# A helical minibinder on the sheet of a protein E-like adhesin domain

A β-sheet that mixes nonpolar side chains with acids, bases and amides poses a chemical problem: a binder has to cover the greasy parts without stripping water from polar groups it cannot pair. The target here was such a surface, on a surface-adhesin protein E-like domain-containing protein from Pseudomonadota, and the binder was an 83-residue helical miniprotein. All structures and binding effects were computed, not measured, and could be mistaken.

Target sequence: MNKLITVILGLLLSSACYASGNWVKIMENEDAVLFLDKDSITQTQVEHVKRAELIFNNKKNAYSTVTVYEINCKSKQDHRVKISDYEKADAQGKLLGSQVINEPLEPADQRAVDLICH

Starting binder: SEEALMRKEGRRAFRSFVRRVANDPELREKRAESVQEELREAYSDDVLDEIADRAAEAAGGSLDPSEFLEKLFEELADYLDSE

Predicted starting complex, target first:
Amino acid sequence: MNKLITVILGLLLSSACYASGNWVKIMENEDAVLFLDKDSITQTQVEHVKRAELIFNNKKNAYSTVTVYEINCKSKQDHRVKISDYEKADAQGKLLGSQVINEPLEPADQRAVDLICH
Amino acid sequence: SEEALMRKEGRRAFRSFVRRVANDPELREKRAESVQEELREAYSDDVLDEIADRAAEAAGGSLDPSEFLEKLFEELADYLDSE
């Protein structure tokens, strides 16, 4: 077998290694997929309040949005505190912009509570 | 539900992306057609016609297509922010 072919195959396998972190797929349909980044889950300075990042991929327009949530695991309310848009899926490519946001608290989705609060 | 969470994330992600497109001429040129197509799937013709009418009025009778496109994304972003 040709040594050049073996080296090329080995490089291709290496280049297939993983670009994204420890993400849980929450849902996918033909237009989009939504992930939670499990490694982003942190305890804030406020009792019962955790922070986590969700990643939304738009399949039709090939962009992604990372949203930072703060969730109160006792009251089960959350709000978004930051949005960042990326040129490509999976938070890849150029950062198009970020915005600190100040949305009102709302009831948390039970799936988000289950994944983030235990 | 997971579907409800996805829908909320999708609407907010789209609003944010449209605002980026509205504020960036290069991004407007690259993404205008695909954003307009996604809008036609998400909103009624009446809503889209109203946004287009406001953009045409804001363009002040200009025949420059890039000026109309700029105003279109500005009005679209304003409409989405009013939600």

The binder's helix 1 lay across the strands, from the target's Met27 past Phe56 to Leu96, while helix 2 ran beside the target loops carrying Lys60, Asn61 and Glu87. Each variant was built on the best design at that point, called the parent sequence, and compared with it. Swaps always refer to binder residues.

## The Met27 patch and the Glu87 loop

Versus the parent sequence, Met6→Leu was predicted to bind about equally well. In helix 1, methionine had rested on the target's Met27, Glu28, Ala32, Val33, Leu34 and Phe56. Leucine covered the same patch and reached Asn29, so either nonpolar side chain seemed to suit it. The swap was not kept.

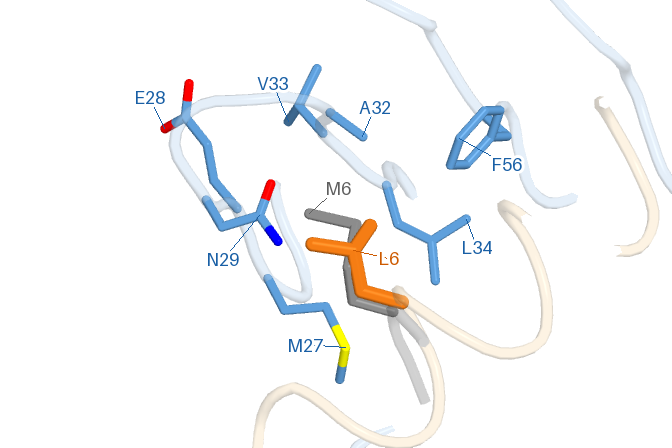
Met6→Leu beside the target's Met27, Ala32, Leu34 and Phe56, with the old side chain gray, the new one orange and target residues blue. Only one of the repeated predictions is pictured each time, with dashes for its possible hydrogen bonds; a bond that most other predictions lack is treated as absent in the text.

Leu27→Gln was annotated as affinity-enhancing in the prediction. This helix 2 leucine had lain against the target's Leu96. Glutamine kept that contact and added a hydrogen bond to the target's Glu87, plausibly a better match for a spot where nonpolar surface meets an acid. The variant became the parent sequence.

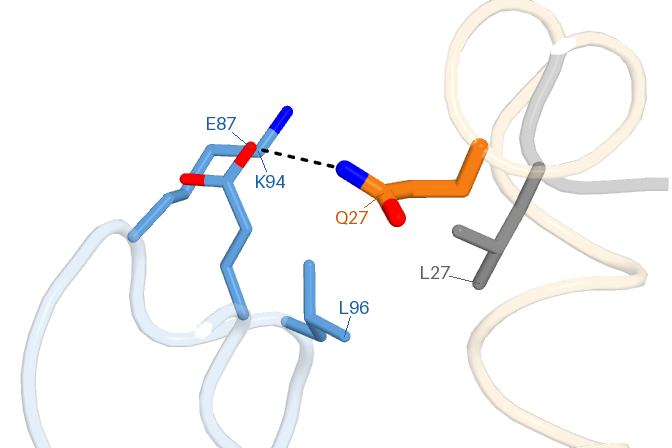
Leu27→Gln near the target's Glu87, Lys94 and Leu96.

For Arg31→Tyr, computed binding was far weaker than the parent's. From helix 2, arginine had donated hydrogen bonds to the target backbone at Asn61 and Glu87, whereas tyrosine only grazed Glu87. The binder's Gln27 also lost its partners, and its Asp24 lost a salt bridge to the target's Lys94. A rigid ring probably could not replace a long, flexible donor.

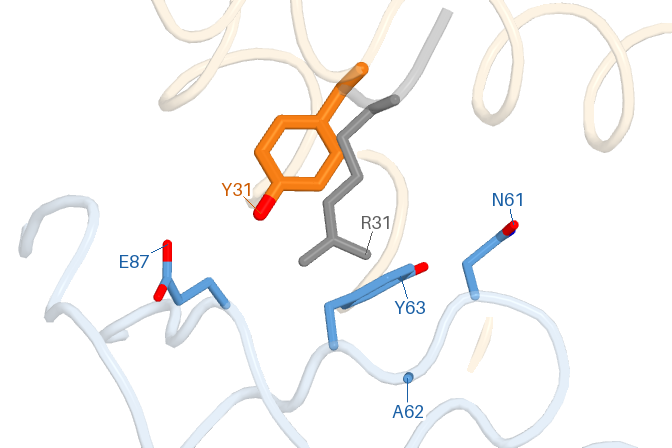
Arg31→Tyr among the target's Asn61, Tyr63 and Glu87.

## Around Tyr63 and Asn61

Against the target, the Phe17→Tyr/Val35→Leu form was predicted to perform far worse than the parent. Phenylalanine in helix 1 had sat against the target's Tyr63 and Leu96; tyrosine retained only Tyr63. Binder position 35, in helix 2, merely brushed the target's Asn61 before and after, and the binder's Gln27 lost its hydrogen bond to Glu87.

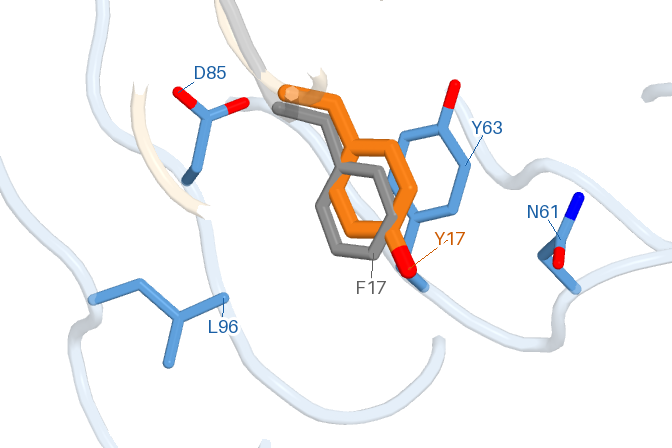
Phe17→Tyr in the double variant, with the target's Asn61, Tyr63, Asp85 and Leu96.

Against the parent sequence, Phe17→Tyr alone lost on predicted affinity. The ring still met the target's Tyr63 and Leu96, so the contacts did not explain the loss, though confining a hydroxyl without a partner could be costly. The steeper fall of the double variant suggested that Val35→Leu had added its own penalty.

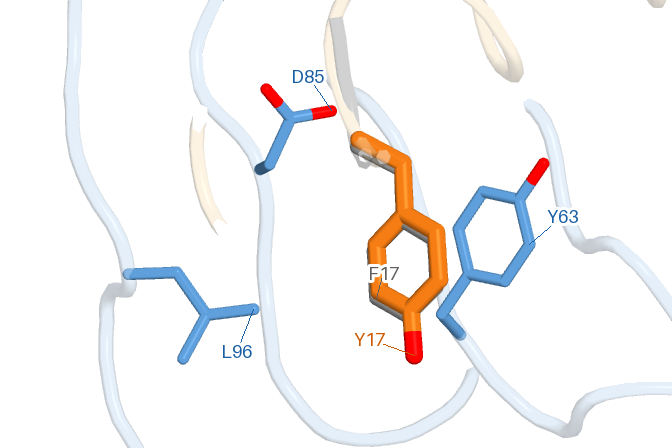
Phe17→Tyr with the target's Tyr63, Asp85 and Leu96.

In the Arg31→Asn/Glu38→Gln variant, the modelled interaction was weakened. Asparagine, much shorter than arginine, made no lasting contact with the target. Further along helix 2, glutamate had hydrogen-bonded to the target's Asn58 and Asn61, which glutamine only skimmed. Either loss could have been responsible.

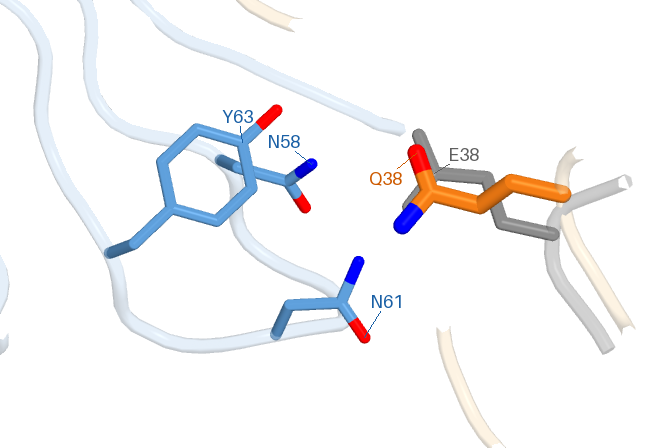
Glu38→Gln near the target's Asn58, Asn61 and Tyr63.

## The middle of the sheet and its flanks

Versus the parent sequence, Arg12→Asn/Val35→Asp was predicted to bind far worse. The helix 1 arginine had lain against the target's Arg80 and Ile83 and formed a salt bridge with Glu103, while valine had made only slight contact with Asn61. The variant could not be placed reliably on the target, so its contacts were unknown and neither swap could be singled out.

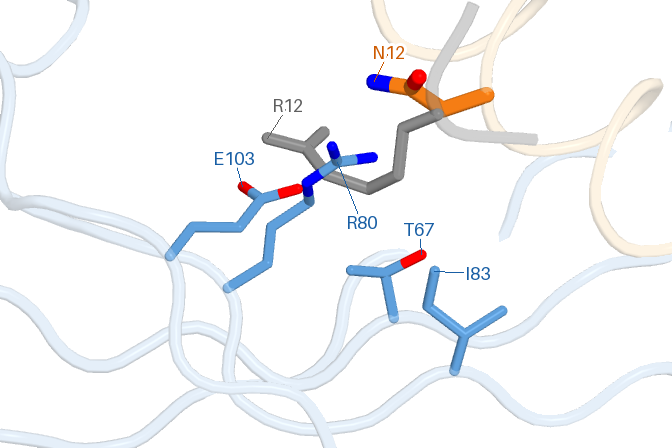
Arg12→Asn with the target's Arg80, Ile83 and Glu103.

The predicted effect of Phe17→Glu/Glu38→Leu was strongly affinity-reducing. Again no trustworthy binding arrangement emerged. The swaps put a charge where a ring had met the target's Tyr63 and Leu96, and a hydrocarbon where a carboxylate had paired with its Asn58 and Asn61. Both were plausible mismatches.

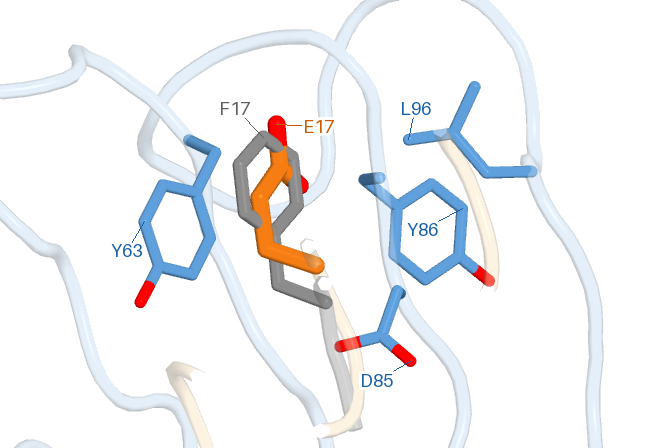
Phe17→Glu, laid onto the parent's pose, with the target's Tyr63, Asp85 and Leu96.

For Arg12→His/Ser34→Asp, computed binding was on par with the parent's. Histidine gave up the salt bridge to the target's Glu103, but stayed against Ile83 and hydrogen-bonded to Arg80, replacing a close approach of positive charges. In helix 2, aspartate lost the hydrogen bond that serine had made to the target's Asn61. Gains and losses may have cancelled, and the parent stayed.

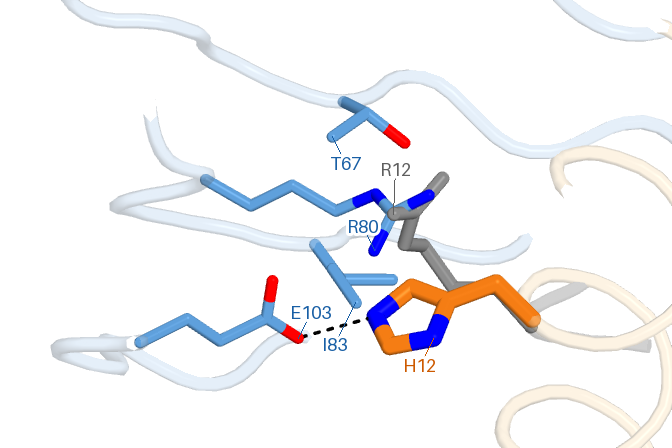
Arg12→His beside the target's Arg80, Ile83 and Glu103.

Against the target, the Met6→Leu/Leu76→Ile form was predicted to outperform the parent. Methionine in this parent touched the target's Met27, Ala32 and Val33; leucine left Val33 but added Glu28, Asn29 and Phe56. Binder position 76, in helix 4, had no steady contact with the target in either form. Since Met6→Leu had tied in an earlier background, the gain could not be assigned to it alone. Both swaps were carried forward.

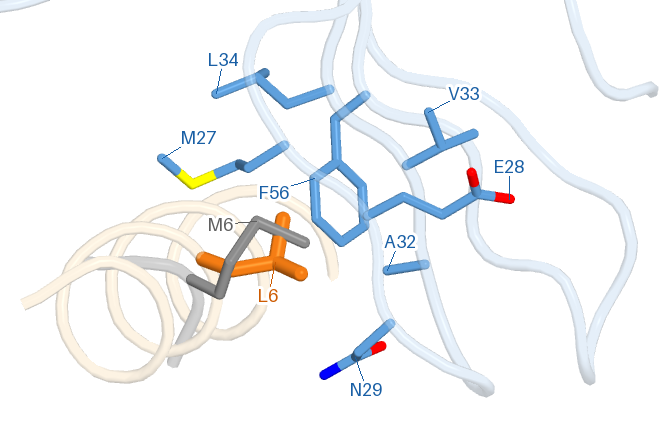
Met6→Leu in the double variant, with the target's Met27, Asn29, Ala32 and Phe56.

## Asp85, Leu96 and the neighbouring loops

Against the parent sequence, Arg20→Ala tied on predicted affinity. This helix 1 arginine had formed a salt bridge with the target's Asp85 and stretched over Leu96 and Gly97. Alanine touched only Leu96. The ion pair apparently added little, perhaps because it barely repaid the cost of displacing water and ordering a long side chain. The parent was unchanged.

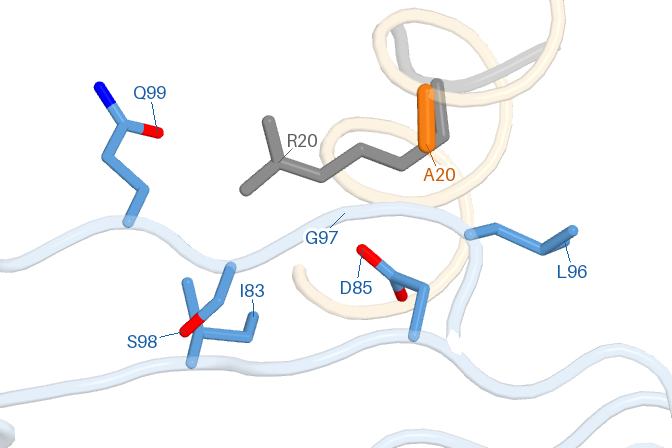
Arg20→Ala near the target's Asp85, Leu96 and Gly97.

In the Ser16→His/Arg20→His variant, the computed interaction was weakened. His16 in helix 1 traded serine's hydrogen bond to the target's Asp85 for one to Gln99, and His20 replaced the Asp85 salt bridge with a hydrogen bond. Given that Arg20 had seemed dispensable, suspicion fell on position 16 or on crowding between rings a helical turn apart, but neither idea was tested separately.

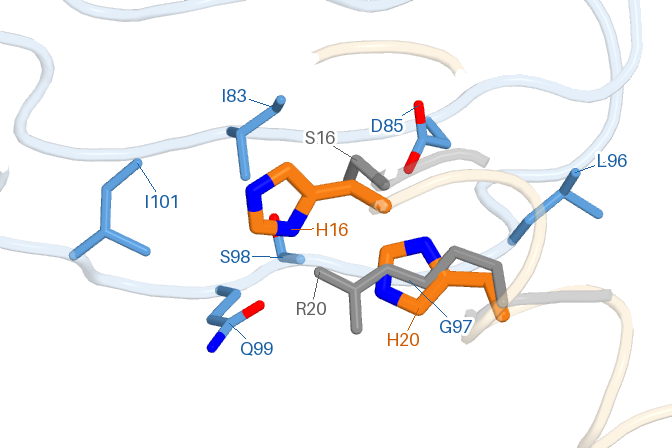
Ser16→His/Arg20→His over the target's Ile83, Asp85, Leu96 and Gln99.

Versus the parent sequence, Arg31→Leu was predicted to bind far worse. A leucine side chain cannot supply the hydrogen bonds that arginine had made to the target backbone at Asn61 and Glu87, and the model no longer settled on a dependable complex. With the tyrosine and asparagine variants, this pointed to a need for both reach and donor groups.

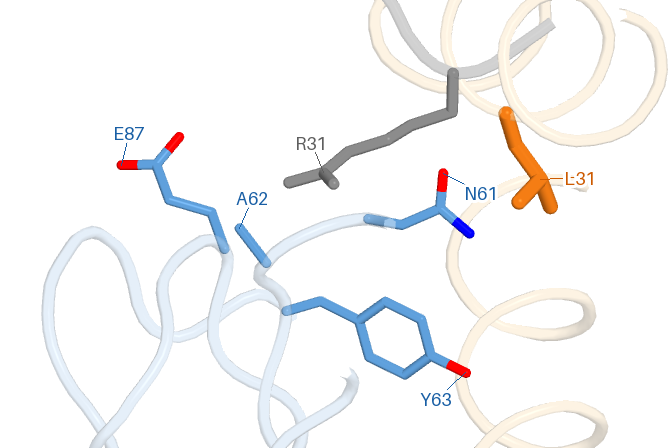
Arg31→Leu with the target's Asn61, Tyr63 and Glu87.

Phe17→Asn/Gln27→Val was annotated as strongly affinity-reducing in the prediction. Asparagine stayed against the target's Tyr63 and hydrogen-bonded to Asp85, but left Leu96. Valine lost the bond to the target's Glu87 and scarcely reached Leu96. Uncovering that leucine from both helices probably outweighed the new hydrogen bond.

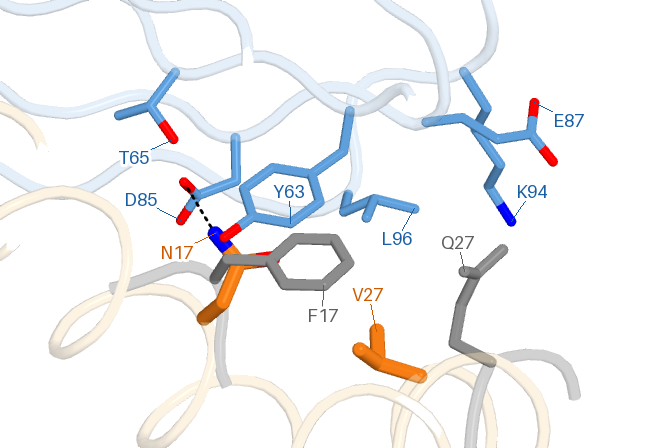
Phe17→Asn/Gln27→Val around the target's Tyr63, Asp85, Glu87 and Leu96.

For Glu41→Trp, modelled binding matched the parent's. In helix 2, a salt bridge to the target's Lys60 gave way to an indole lying against the same lysine. Lysine offers both a charge and a hydrocarbon stem, which may be why either partner served. The swap was not kept.

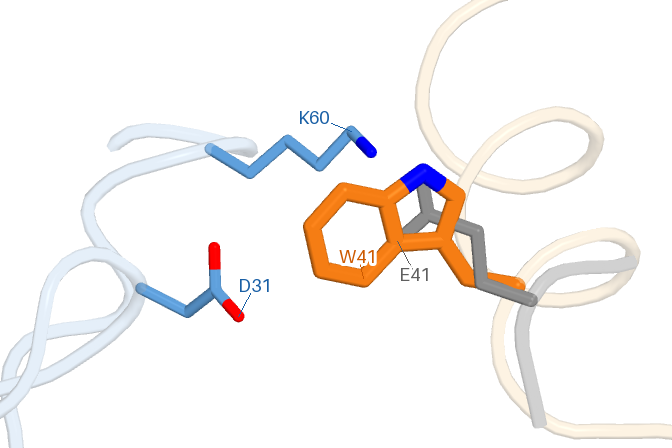
Glu41→Trp near the target's Asp31 and Lys60.

## The Phe56 surface and the two helices

Against the target, the Leu6→Arg/Glu26→Ile form was predicted to perform far worse than the parent. Arginine kept the target's Met27 and Asn29 but lost Glu28, Ala32 and Phe56, and the binder's Glu9 also left Phe56. Isoleucine at binder position 26 gave up only a faint contact with the target's Lys94. A charge on the nonpolar patch was the likelier cause, although it was not isolated.

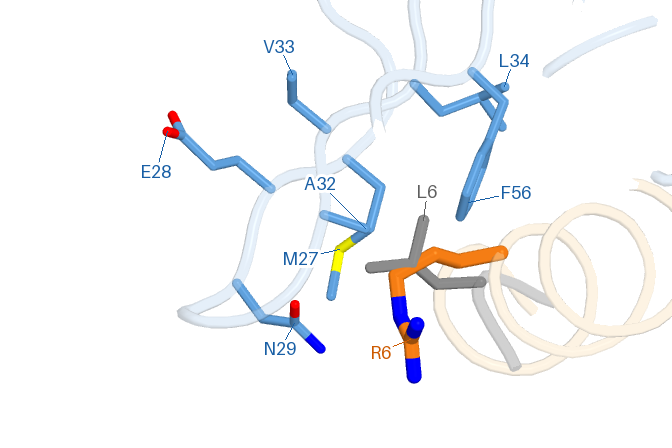
Leu6→Arg beside the target's Met27, Asn29, Ala32 and Phe56.

Against the parent sequence, Ala13→Ser/Arg20→Ser won on predicted affinity. In helix 1, Ser13 kept alanine's contact with the target's Phe56 and added a hydrogen bond to Thr65. Ser20 stayed on the target's Leu96 and hydrogen-bonded to Asp85 in place of the salt bridge. Elsewhere, the binder's Glu37 paired with Lys60 and its Glu38 bonded to Tyr63, while its Ser34 released Asn61. Small hydroxyls seemed to satisfy polar groups on the sheet without crowding it, and both swaps entered the parent sequence.

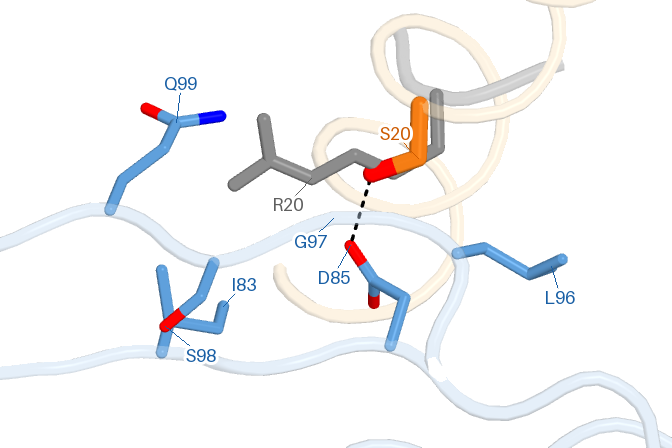
Arg20→Ser near the target's Asp85, Leu96 and Gly97.

In the Phe14→Leu variant, the predicted interaction was weakened. Both side chains at this helix 1 position only grazed the target's Tyr63, so direct contact explained little. The binder's Glu37 lost its salt bridge to the target's Lys60, hinting that the ring had helped position the helices.

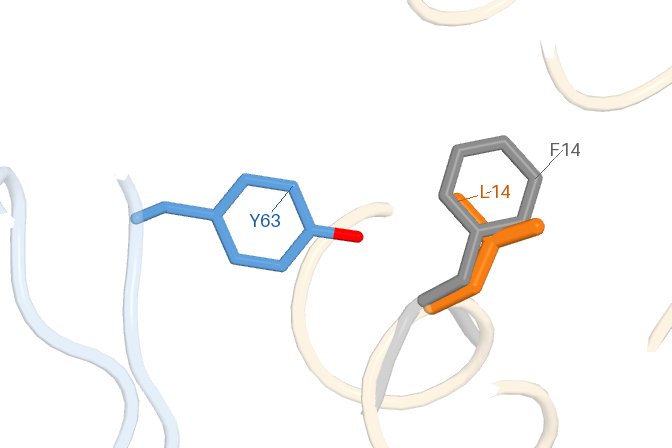
Phe14→Leu next to the target's Tyr63.

Versus the parent sequence, Ser20→Ala/Ala42→Glu was predicted to bind about equally well. Alanine kept the target's Leu96 but lost the hydrogen bond to Asp85, and binder position 42, in helix 2, formed no lasting target contact either way. This suggested, without proving, that the earlier gain owed more to Ser13 than to Ser20. Neither swap was kept.

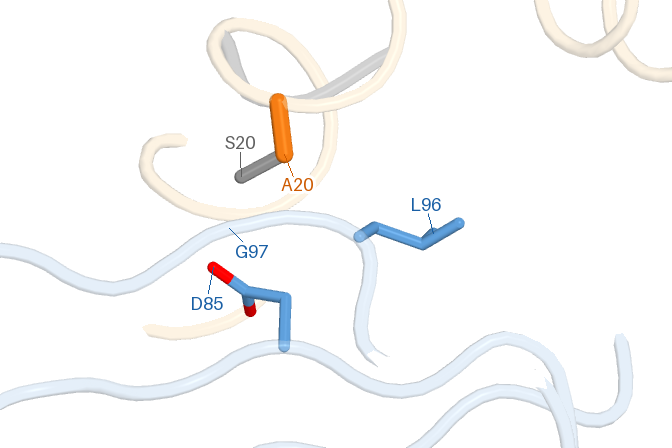
Ser20→Ala with the target's Asp85, Leu96 and Gly97.

## What the target asks of a binder

The best design overall carried Met6→Leu, Ala13→Ser, Arg20→Ser, Leu27→Gln and Leu76→Ile. It was predicted to bind far better than the starting binder, with a confidently modelled interface.

Final binder: SEEALLRKEGRRSFRSFVRSVANDPEQREKRAESVQEELREAYSDDVLDEIADRAAEAAGGSLDPSEFLEKLFEEIADYLDSE

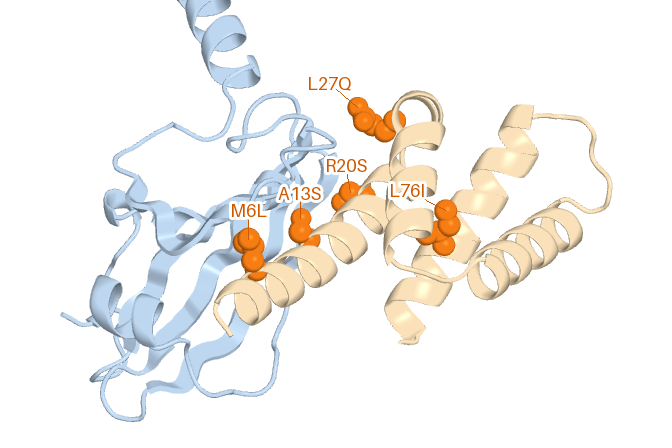
The whole final complex, with the target pale blue, the binder pale orange and side chains that differ from the start as orange spheres.

The predictions favored nonpolar side chains at two places on binder helix 1: leucine or methionine at position 6, over the target's Met27, Ala32 and Phe56, and phenylalanine at 17, against Tyr63 and Leu96. Between them, the preferred design placed small serines at 13 and 16, facing the target's Thr65 and Asp85, and kept Phe14 at the margin.

On helix 2, the clearest preference was for Arg31, reaching the target backbone at Asn61 and Glu87. Glutamine was favored over leucine at binder position 27, beside the target's Leu96, although its hydrogen bond to Glu87 was absent from the final model. Glu38 also appeared worth keeping for the target's Asn58, Asn61 and Tyr63, though it was only changed alongside other residues. Binder positions 20 and 41 tolerated the loss of their salt bridges.

The predictions argued against replacing Arg31, adding polarity at binder position 17 or shrinking Phe14. More tentatively, since these came from paired swaps, they disfavored a charge at position 6, histidines at both 16 and 20, and changes to Val35.